# Minibinder substitutions against a TIGR02444 family protein

The target is a TIGR02444 family protein from an unclassified Brevundimonas.

Target sequence: MSATGFWDWALEAYGRAGVAEACVDLQDRHGQCVPLLLWAAWIASRDESASDDTLEAACDIARAWDETTLDALRALRRKLKSPHPDIEAGARLDVRQKTIELERRAERHLMQALETLPREAAPGADTLQTLVAVTRVWSPVTPRKELQTLTACLSA

Starting binder sequence: SSEIPRLLERLLEEGKINEADLYVFQILLLVLESIVEKRSSVSEEEFEERLAAAIRQFDEFADSLRDRLSPEEIEEVKRAYRRLVREQR

Structure prediction before any mutation:
Amino acid sequence: MSATGFWDWALEAYGRAGVAEACVDLQDRHGQCVPLLLWAAWIASRDESASDDTLEAACDIARAWDETTLDALRALRRKLKSPHPDIEAGARLDVRQKTIELERRAERHLMQALETLPREAAPGADTLQTLVAVTRVWSPVTPRKELQTLTACLSA
Amino acid sequence: SSEIPRLLERLLEEGKINEADLYVFQILLLVLESIVEKRSSVSEEEFEERLAAAIRQFDEFADSLRDRLSPEEIEEVKRAYRRLVREQR
Repeated sequence: MSATGFWDWALEAYGRAGVAEACVDLQDRHGQCVPLLLWAAWIASRDESASDDTLEAACDIARAWDETTLDALRALRRKLKSPHPDIEAGARLDVRQKTIELERRAERHLMQALETLPREAAPGADTLQTLVAVTRVWSPVTPRKELQTLTACLSA
Repeated sequence: SSEIPRLLERLLEEGKINEADLYVFQILLLVLESIVEKRSSVSEEEFEERLAAAIRQFDEFADSLRDRLSPEEIEEVKRAYRRLVREQR
């Protein structure tokens, strides 16, 4: 057994059946922040919980990062799916791949920032309850069914 | 190299993989990058074990797409990944 930091845990979690699909659905259809969701699942997996102040700080950090960096990268990625008459497809797709790589690296840095936030011991911490707690701070609507799906995939 | 990213983009544009599949492939590429970044922190034996595990994980995911990818496409993706792994050695 080895101590696993948040980023390494998240890479392993993405490899579990259904997790990536659930994350994309939560992000694209339900306006959630995947780094925050994975952070919540990670601290719950460690039998930890976050105070209301920590949840607010996590969401503030994520919102600021989305607004300055991730939103722009995602918009560029989506725009680069369309051909441009005077730019070869190979060149466009090369830039698109680099944009996707930057998006993933920006998410890694967000996760590293979230990892530093204070947490408390919480024996028997529940993954779904922790996901719900963070999403209630993040957005006006809590997509409970979709969070249940993510929780089930993470448990498999 | 840009071989496997270009291949994945082609498969996405052809509708043979979706955005979630692409996301998983990209995460698997980051797993490889993490192994390489930590090379100096582990023995050569452990480094090779981690590479072998990454290859198995990649192969398992690629094989999971057999309903949407032909055997030839699956082998093409696996070969591209193996070339990338060799470049890291």

Every structure and binding effect described here is predicted by computation, and none has been measured.

## Helix 2 and its neighbors

The first binder mutant is Pro5Val/Ser34Thr. Pro5, in helix 1, rests against target Gln97, while Ser34, in helix 2, only grazes target Asp8 and Leu11. The mutant ranks level with its parent, the best design so far, and is not kept. Val5 preserves the Gln97 contact and Thr34 hydrogen-bonds to target Arg108, with no evident net benefit.

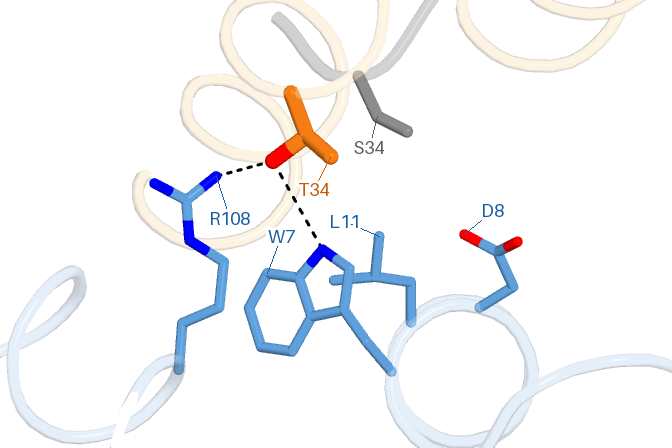
Ser34Thr beside target Trp7, Asp8, Leu11 and Arg108, with the old side chain in gray, the new one in orange and target residues in blue. These views use one predicted model apiece and draw its polar contacts as dashes; the text goes by what most predictions agree on, which may be fewer bonds.

Gln57Arg alters a helix 3 residue that just reaches target Gly15. It is predicted to boost binding and becomes the parent. The arginine lies along target Gly15, Arg16 and Ala17, hydrogen-bonds to the backbone of Gly15 and Arg16, and forms a salt bridge with target Glu21. Its length and hydrogen-bond donors probably let helix 3 engage a surface that glutamine hardly reaches.

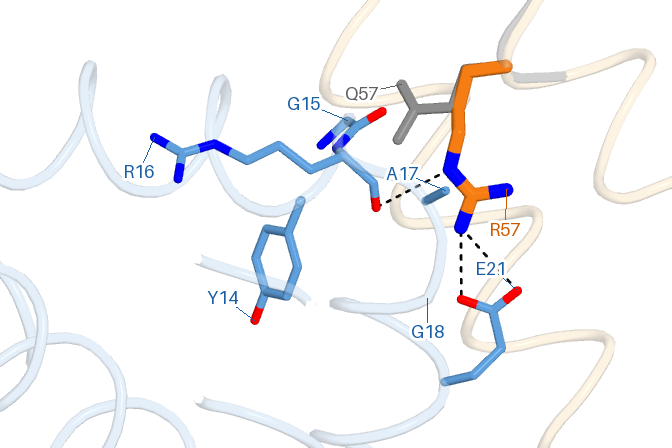
Gln57Arg near target Gly15, Arg16, Ala17 and Glu21, with the old binder laid onto the new pose.

Glu19Arg reverses a helix 2 charge that pairs with target Arg77, Lys81 and Arg96. The substitution is computed to be unfavorable and is dropped. The binder shifts, and Arg19 pairs with target Asp28 instead. That seems a poor exchange for an acid facing a cluster of basic side chains.

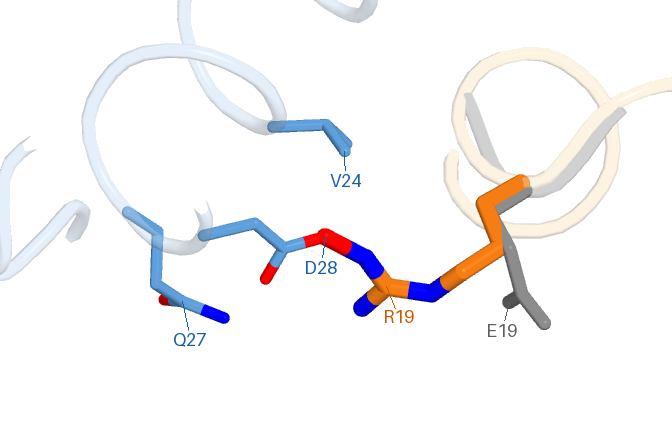
Glu19Arg near target Val24, Gln27 and Asp28, with the old binder laid onto the new pose.

Tyr23Leu replaces a helix 2 ring that lies against target Val24 and Arg104. This mutant ranks higher and is carried forward. Leu23 contacts target Tyr14 and Ala20, and the pose moves so that binder Ile27 meets target Leu11 and binder Ser34 hydrogen-bonds to target Asp8. The smaller aliphatic side chain may let the helix settle better onto this nonpolar patch.

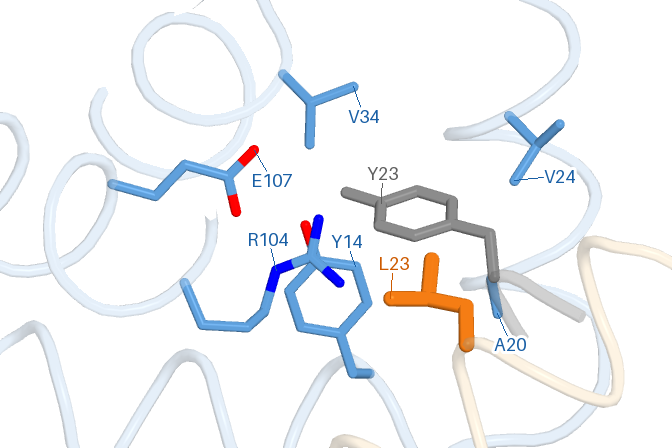
Tyr23Leu among target Tyr14, Ala20, Val24 and Arg104.

Ser34Asp/Glu60Lys changes the serine now bonded to target Asp8, along with a helix 3 glutamate that has no stable target contact. The pair ranks far lower, so the parent stands. Asp34 forms a salt bridge with target Arg108 and Lys60 finds no partner, while binder Leu23 loses target Ala20 and binder Gln26 loses its hydrogen bond to target Arg104. The new bridge may come at the expense of the fit elsewhere, although neither substitution can be singled out.

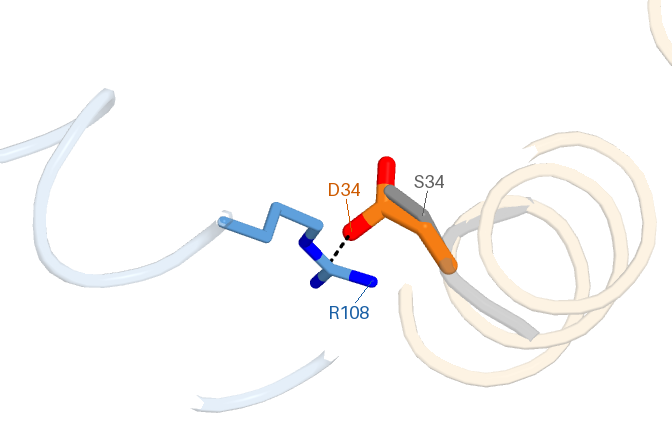
Ser34Asp and target Arg108, with the old binder laid onto the new pose.

## Helix 1 and the edges of the interface

In Ser2Asn/Leu22His, the N-terminal serine lightly brushes target Gln97 and the helix 2 leucine brushes target Arg96. The combination is computed to be favorable, and both substitutions are retained. Asn2 makes no lasting contact and His22 only skims target Arg96 and Ile100, while binder Gln26 moves its hydrogen bond from target Arg104 to Gln97. These small changes do not clearly explain the gain.

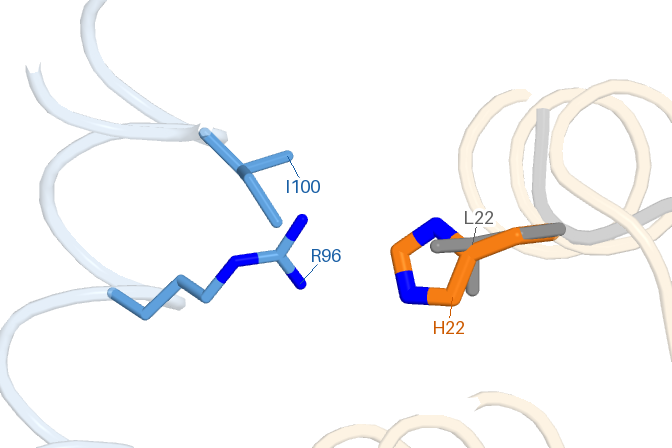
Leu22His beside target Arg96 and Ile100.

Glu9Pro/Arg57Gln removes a helix 1 glutamate that lies against target Leu93 and forms a salt bridge with Arg96, together with the arginine, which in this parent bonds to the backbone of target Leu11 and Glu12. The mutant is predicted to diminish binding sharply and is discarded. Pro9 touches only target Gln97, which binder Pro5 no longer contacts, and Gln57 has no steady partner. Losing polar anchors on both flanks probably matters, and proline may also distort helix 1.

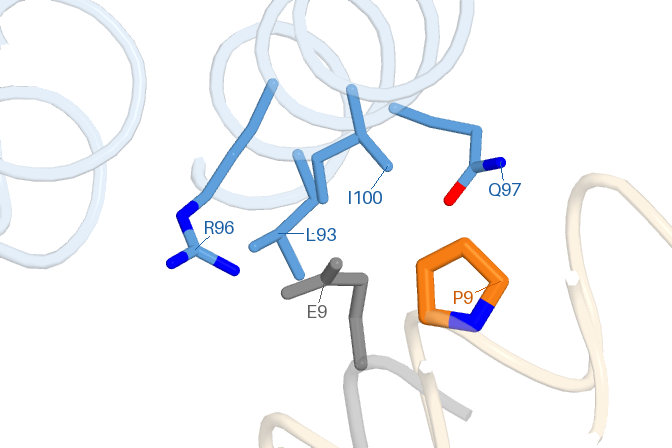
Glu9Pro near target Leu93, Arg96, Gln97 and Ile100.

Glu9Pro/Glu19Phe combines the same proline with a change to the glutamate that pairs with target Lys81. It ranks lower than the parent and is set aside. Pro9 again takes over the Gln97 contact from Pro5, and Phe19 lies against target Val24 and Arg77. The added packing apparently cannot replace the salt bridges to target Arg96 and Lys81, though the cost of each substitution is unresolved.

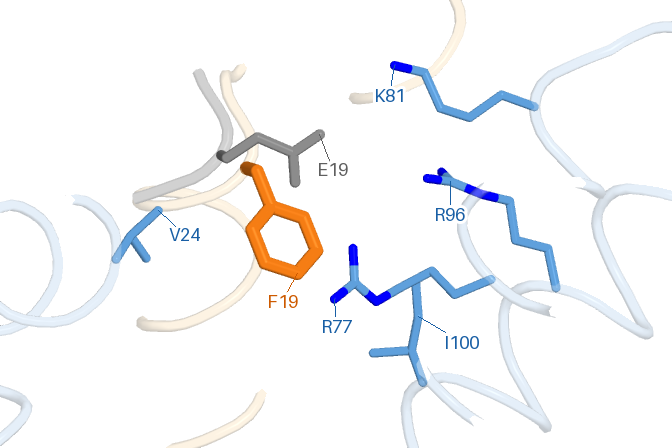
Glu19Phe among target Val24, Arg77, Lys81, Arg96 and Ile100.

Arg6Glu/Arg57Glu reverses two binder charges. Arg6, in helix 1, has only a glancing contact with target Gly90, whereas Arg57 bonds to the backbone of target Leu11 and Glu12. The result is computed to be unfavorable, and the parent is unchanged. Neither glutamate holds a target contact. Position 57 is the likelier cause because it had more to lose, but this mutant alone cannot show that.

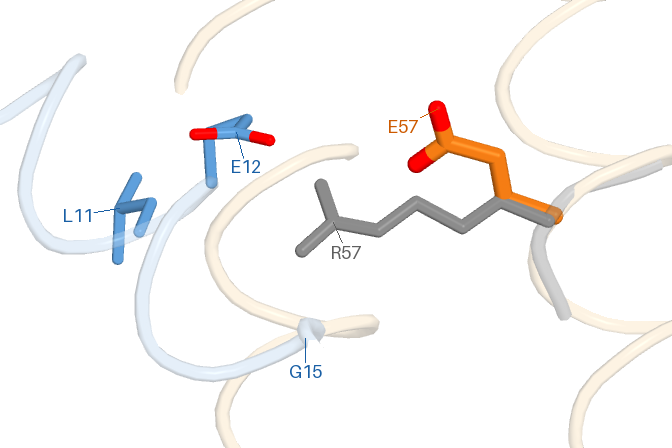
Arg57Glu near target Leu11, Glu12 and Gly15.

Leu32Phe enlarges a helix 2 residue with no persistent target contact. Predicted binding is essentially unchanged, and the leucine stays. Phe32 does not engage the target either, so its extra nonpolar surface appears to go unused.

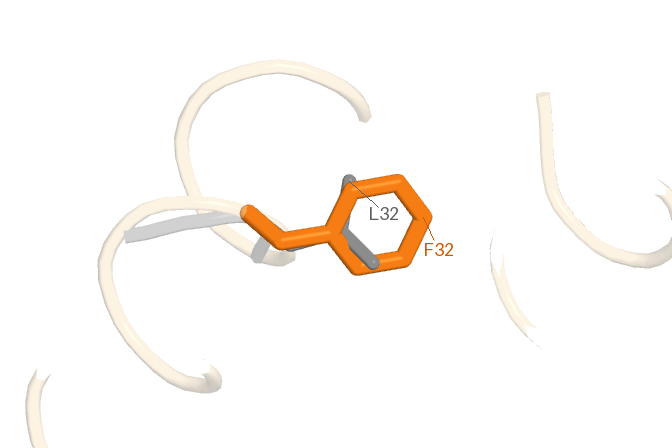
Leu32Phe, with the old binder laid onto the new pose and no target residue close enough to draw.

Arg57Glu is next made alone, replacing the donor to the backbone of target Leu11 and Glu12. It is predicted to diminish binding and is rejected. Glu57 makes no stable contact, as expected of a carboxylate that cannot donate hydrogen bonds to backbone carbonyls and may be repelled by target Glu12. This substitution could therefore account for the Arg6Glu/Arg57Glu result by itself.

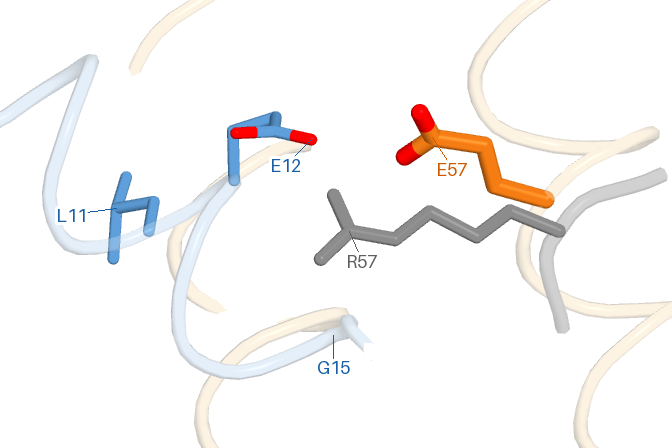
Arg57Glu as a single substitution, with target Leu11, Glu12 and Gly15.

## The face around target Trp7 and Arg108

Ser34Glu revisits the serine that hydrogen-bonds to target Asp8. The mutant ranks higher and becomes the parent. Glu34 forms a salt bridge with target Arg108 and a hydrogen bond with target Trp7. The pose shifts, bringing binder Leu23 and Gln26 against target Arg104, while binder Lys38 gives up its bridge to target Asp8. Aspartate also reached Arg108, so glutamate's extra length and its bond to Trp7 may be what count. The comparison is imperfect, since Asp34 came with Glu60Lys in an earlier parent.

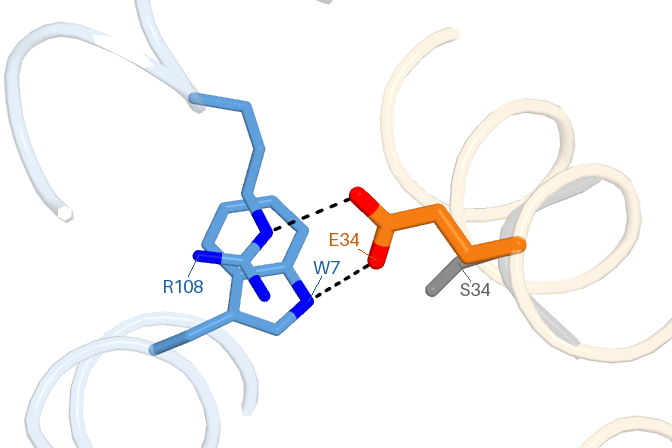
Ser34Glu with target Trp7 and Arg108.

Leu30Phe/Glu33Gln changes two nearby helix 2 residues. Leu30 sits against target Trp7, Arg104, Arg105 and Arg108, and Glu33 pairs with target Arg105 but lies close to the like charge of target Glu101. The double substitution is predicted to boost binding and is adopted. Phe30 keeps the leucine's partners, Gln33 hydrogen-bonds to Glu101, and binder Asn2 gains a hydrogen bond to target Asp94. An aromatic ring plausibly suits a site lined by tryptophan and arginines, and the neutral amide should relieve repulsion, but their contributions cannot be separated.

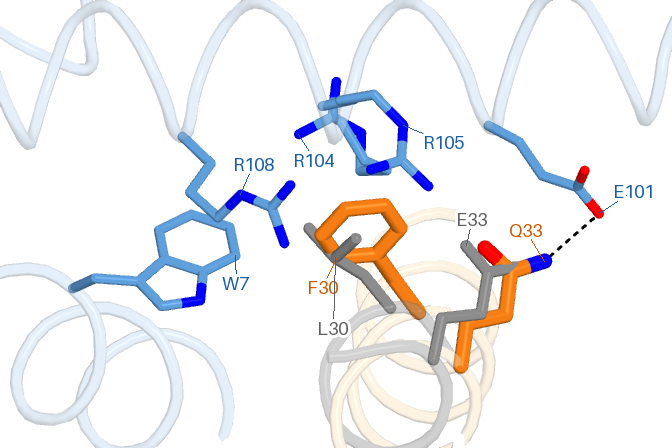
Leu30Phe/Glu33Gln among target Trp7, Glu101, Arg104, Arg105 and Arg108.

## The periphery of the binder

Glu60Arg reverses the charge of a helix 3 residue that has no regular partner on the target. The computed effect is neutral, and the substitution is not kept. Arg60 also stays out of contact. Binder Arg57 gains a salt bridge with target Glu12, perhaps offset by small packing losses elsewhere. Tolerance of a positive charge here hints that Asp34 was the costlier half of Ser34Asp/Glu60Lys.

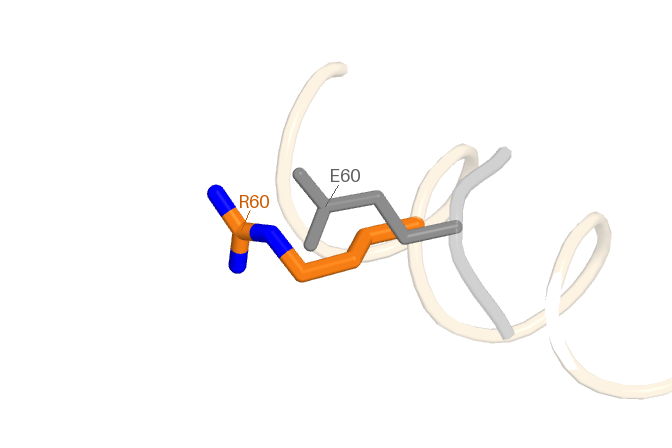
Glu60Arg, with no target residue close enough to draw.

Leu12Ser/Glu37Ile alters a helix 1 leucine that is marginally in contact with target Arg96 and a helix 2 glutamate that forms a salt bridge with target Arg105. The mutant ranks lower and is dropped. Ser12 has no steady contact, Ile37 merely grazes Arg105, and binder Asn2 loses its bond to target Asp94. The missing salt bridge is a likely cause, although serine could also weaken helix 1.

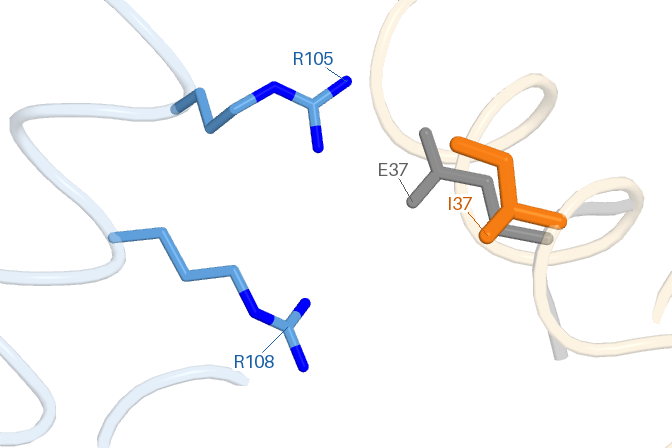
Glu37Ile near target Arg105 and Arg108.

Ala20Ile adds bulk early in helix 2, where the binder's alanine fits against the target's Ala20 and Glu21. It is computed to be unfavorable, so alanine remains. Ile20 keeps those contacts and adds target Val24, and binder Asp21 no longer sits near the like charge of target Glu21. These changes look helpful and do not explain the result, though a branched side chain may crowd a closely fitting spot.

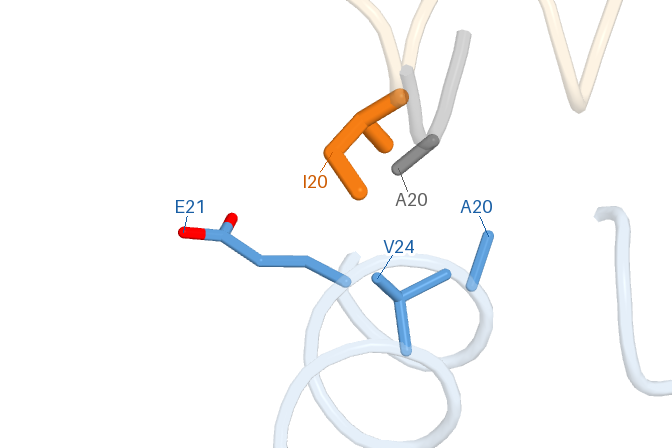
Binder Ala20Ile against target Ala20, Glu21 and Val24.

Glu37Phe replaces the salt-bridge partner of target Arg105 with an aromatic ring. This substitution is predicted to diminish binding and is not retained. Phe37 finds no stable contact, and binder Glu34 no longer packs against target Trp7, although their hydrogen bond remains. Together with the Ile37 mutant, this suggests that the position needs charge more than nonpolar surface.

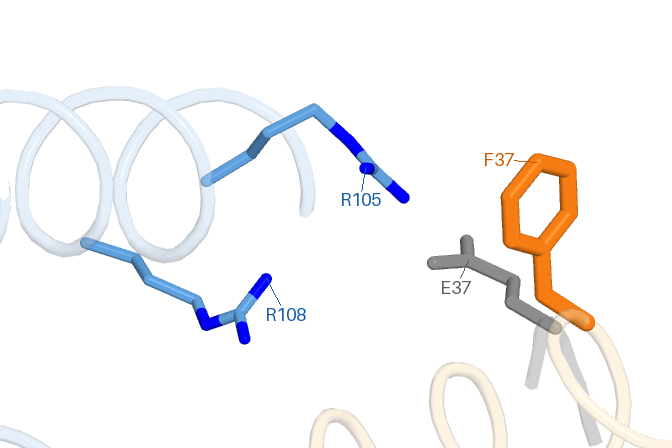
Glu37Phe near target Arg105 and Arg108.

## The interface as a whole

The best design carries Ser2Asn/Leu22His/Tyr23Leu/Leu30Phe/Glu33Gln/Ser34Glu/Gln57Arg. It ranks far higher than the starting binder, and its interface is predicted with confidence.

Final binder sequence: SNEIPRLLERLLEEGKINEADHLVFQILLFVLQEIVEKRSSVSEEEFEERLAAAIRRFDEFADSLRDRLSPEEIEEVKRAYRRLVREQR

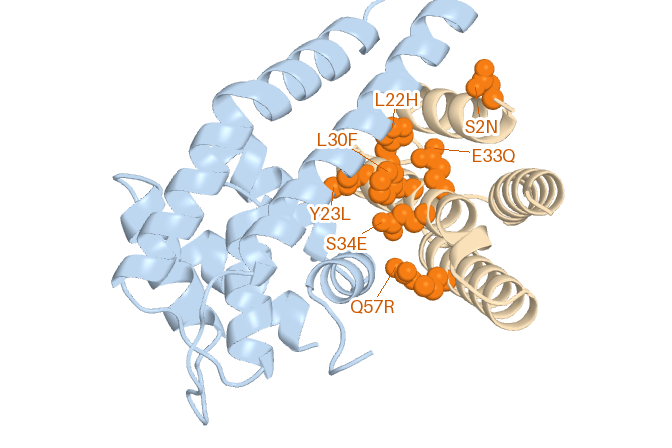
The final complex, with the target in pale blue, the binder in pale orange and the side chains that differ from the start as orange spheres.

The predictions favor a nonpolar stripe along binder helix 2. It has a small residue at position 20, leucine in preference to tyrosine at 23, Ile27 against target Tyr14 and Val31 against target Leu11. Phenylalanine at 30 fits among target Trp7, Arg104, Arg105 and Arg108, although its benefit was seen only together with Gln33.

Around this stripe, the predictions favor binder glutamates facing the target's basic residues: Glu9 with Arg96, Glu19 with Lys81, Glu34 with Arg108 and Trp7, and Glu37 with Arg105. Neutral amides at binder positions 26 and 33 bond to target Gln97 and Glu101, and arginine at 57 supplies a long donor to the target backbone near Leu11.

The changes to avoid, by the same predictions, are charge reversal at binder position 19 or 57, nonpolar replacements for the interface glutamates and added bulk at 20. Proline at 9 and aspartate at 34 are also suspect, though each was tried only in combination. Single substitutions at 32 and 60, which stay clear of the target, make little computed difference.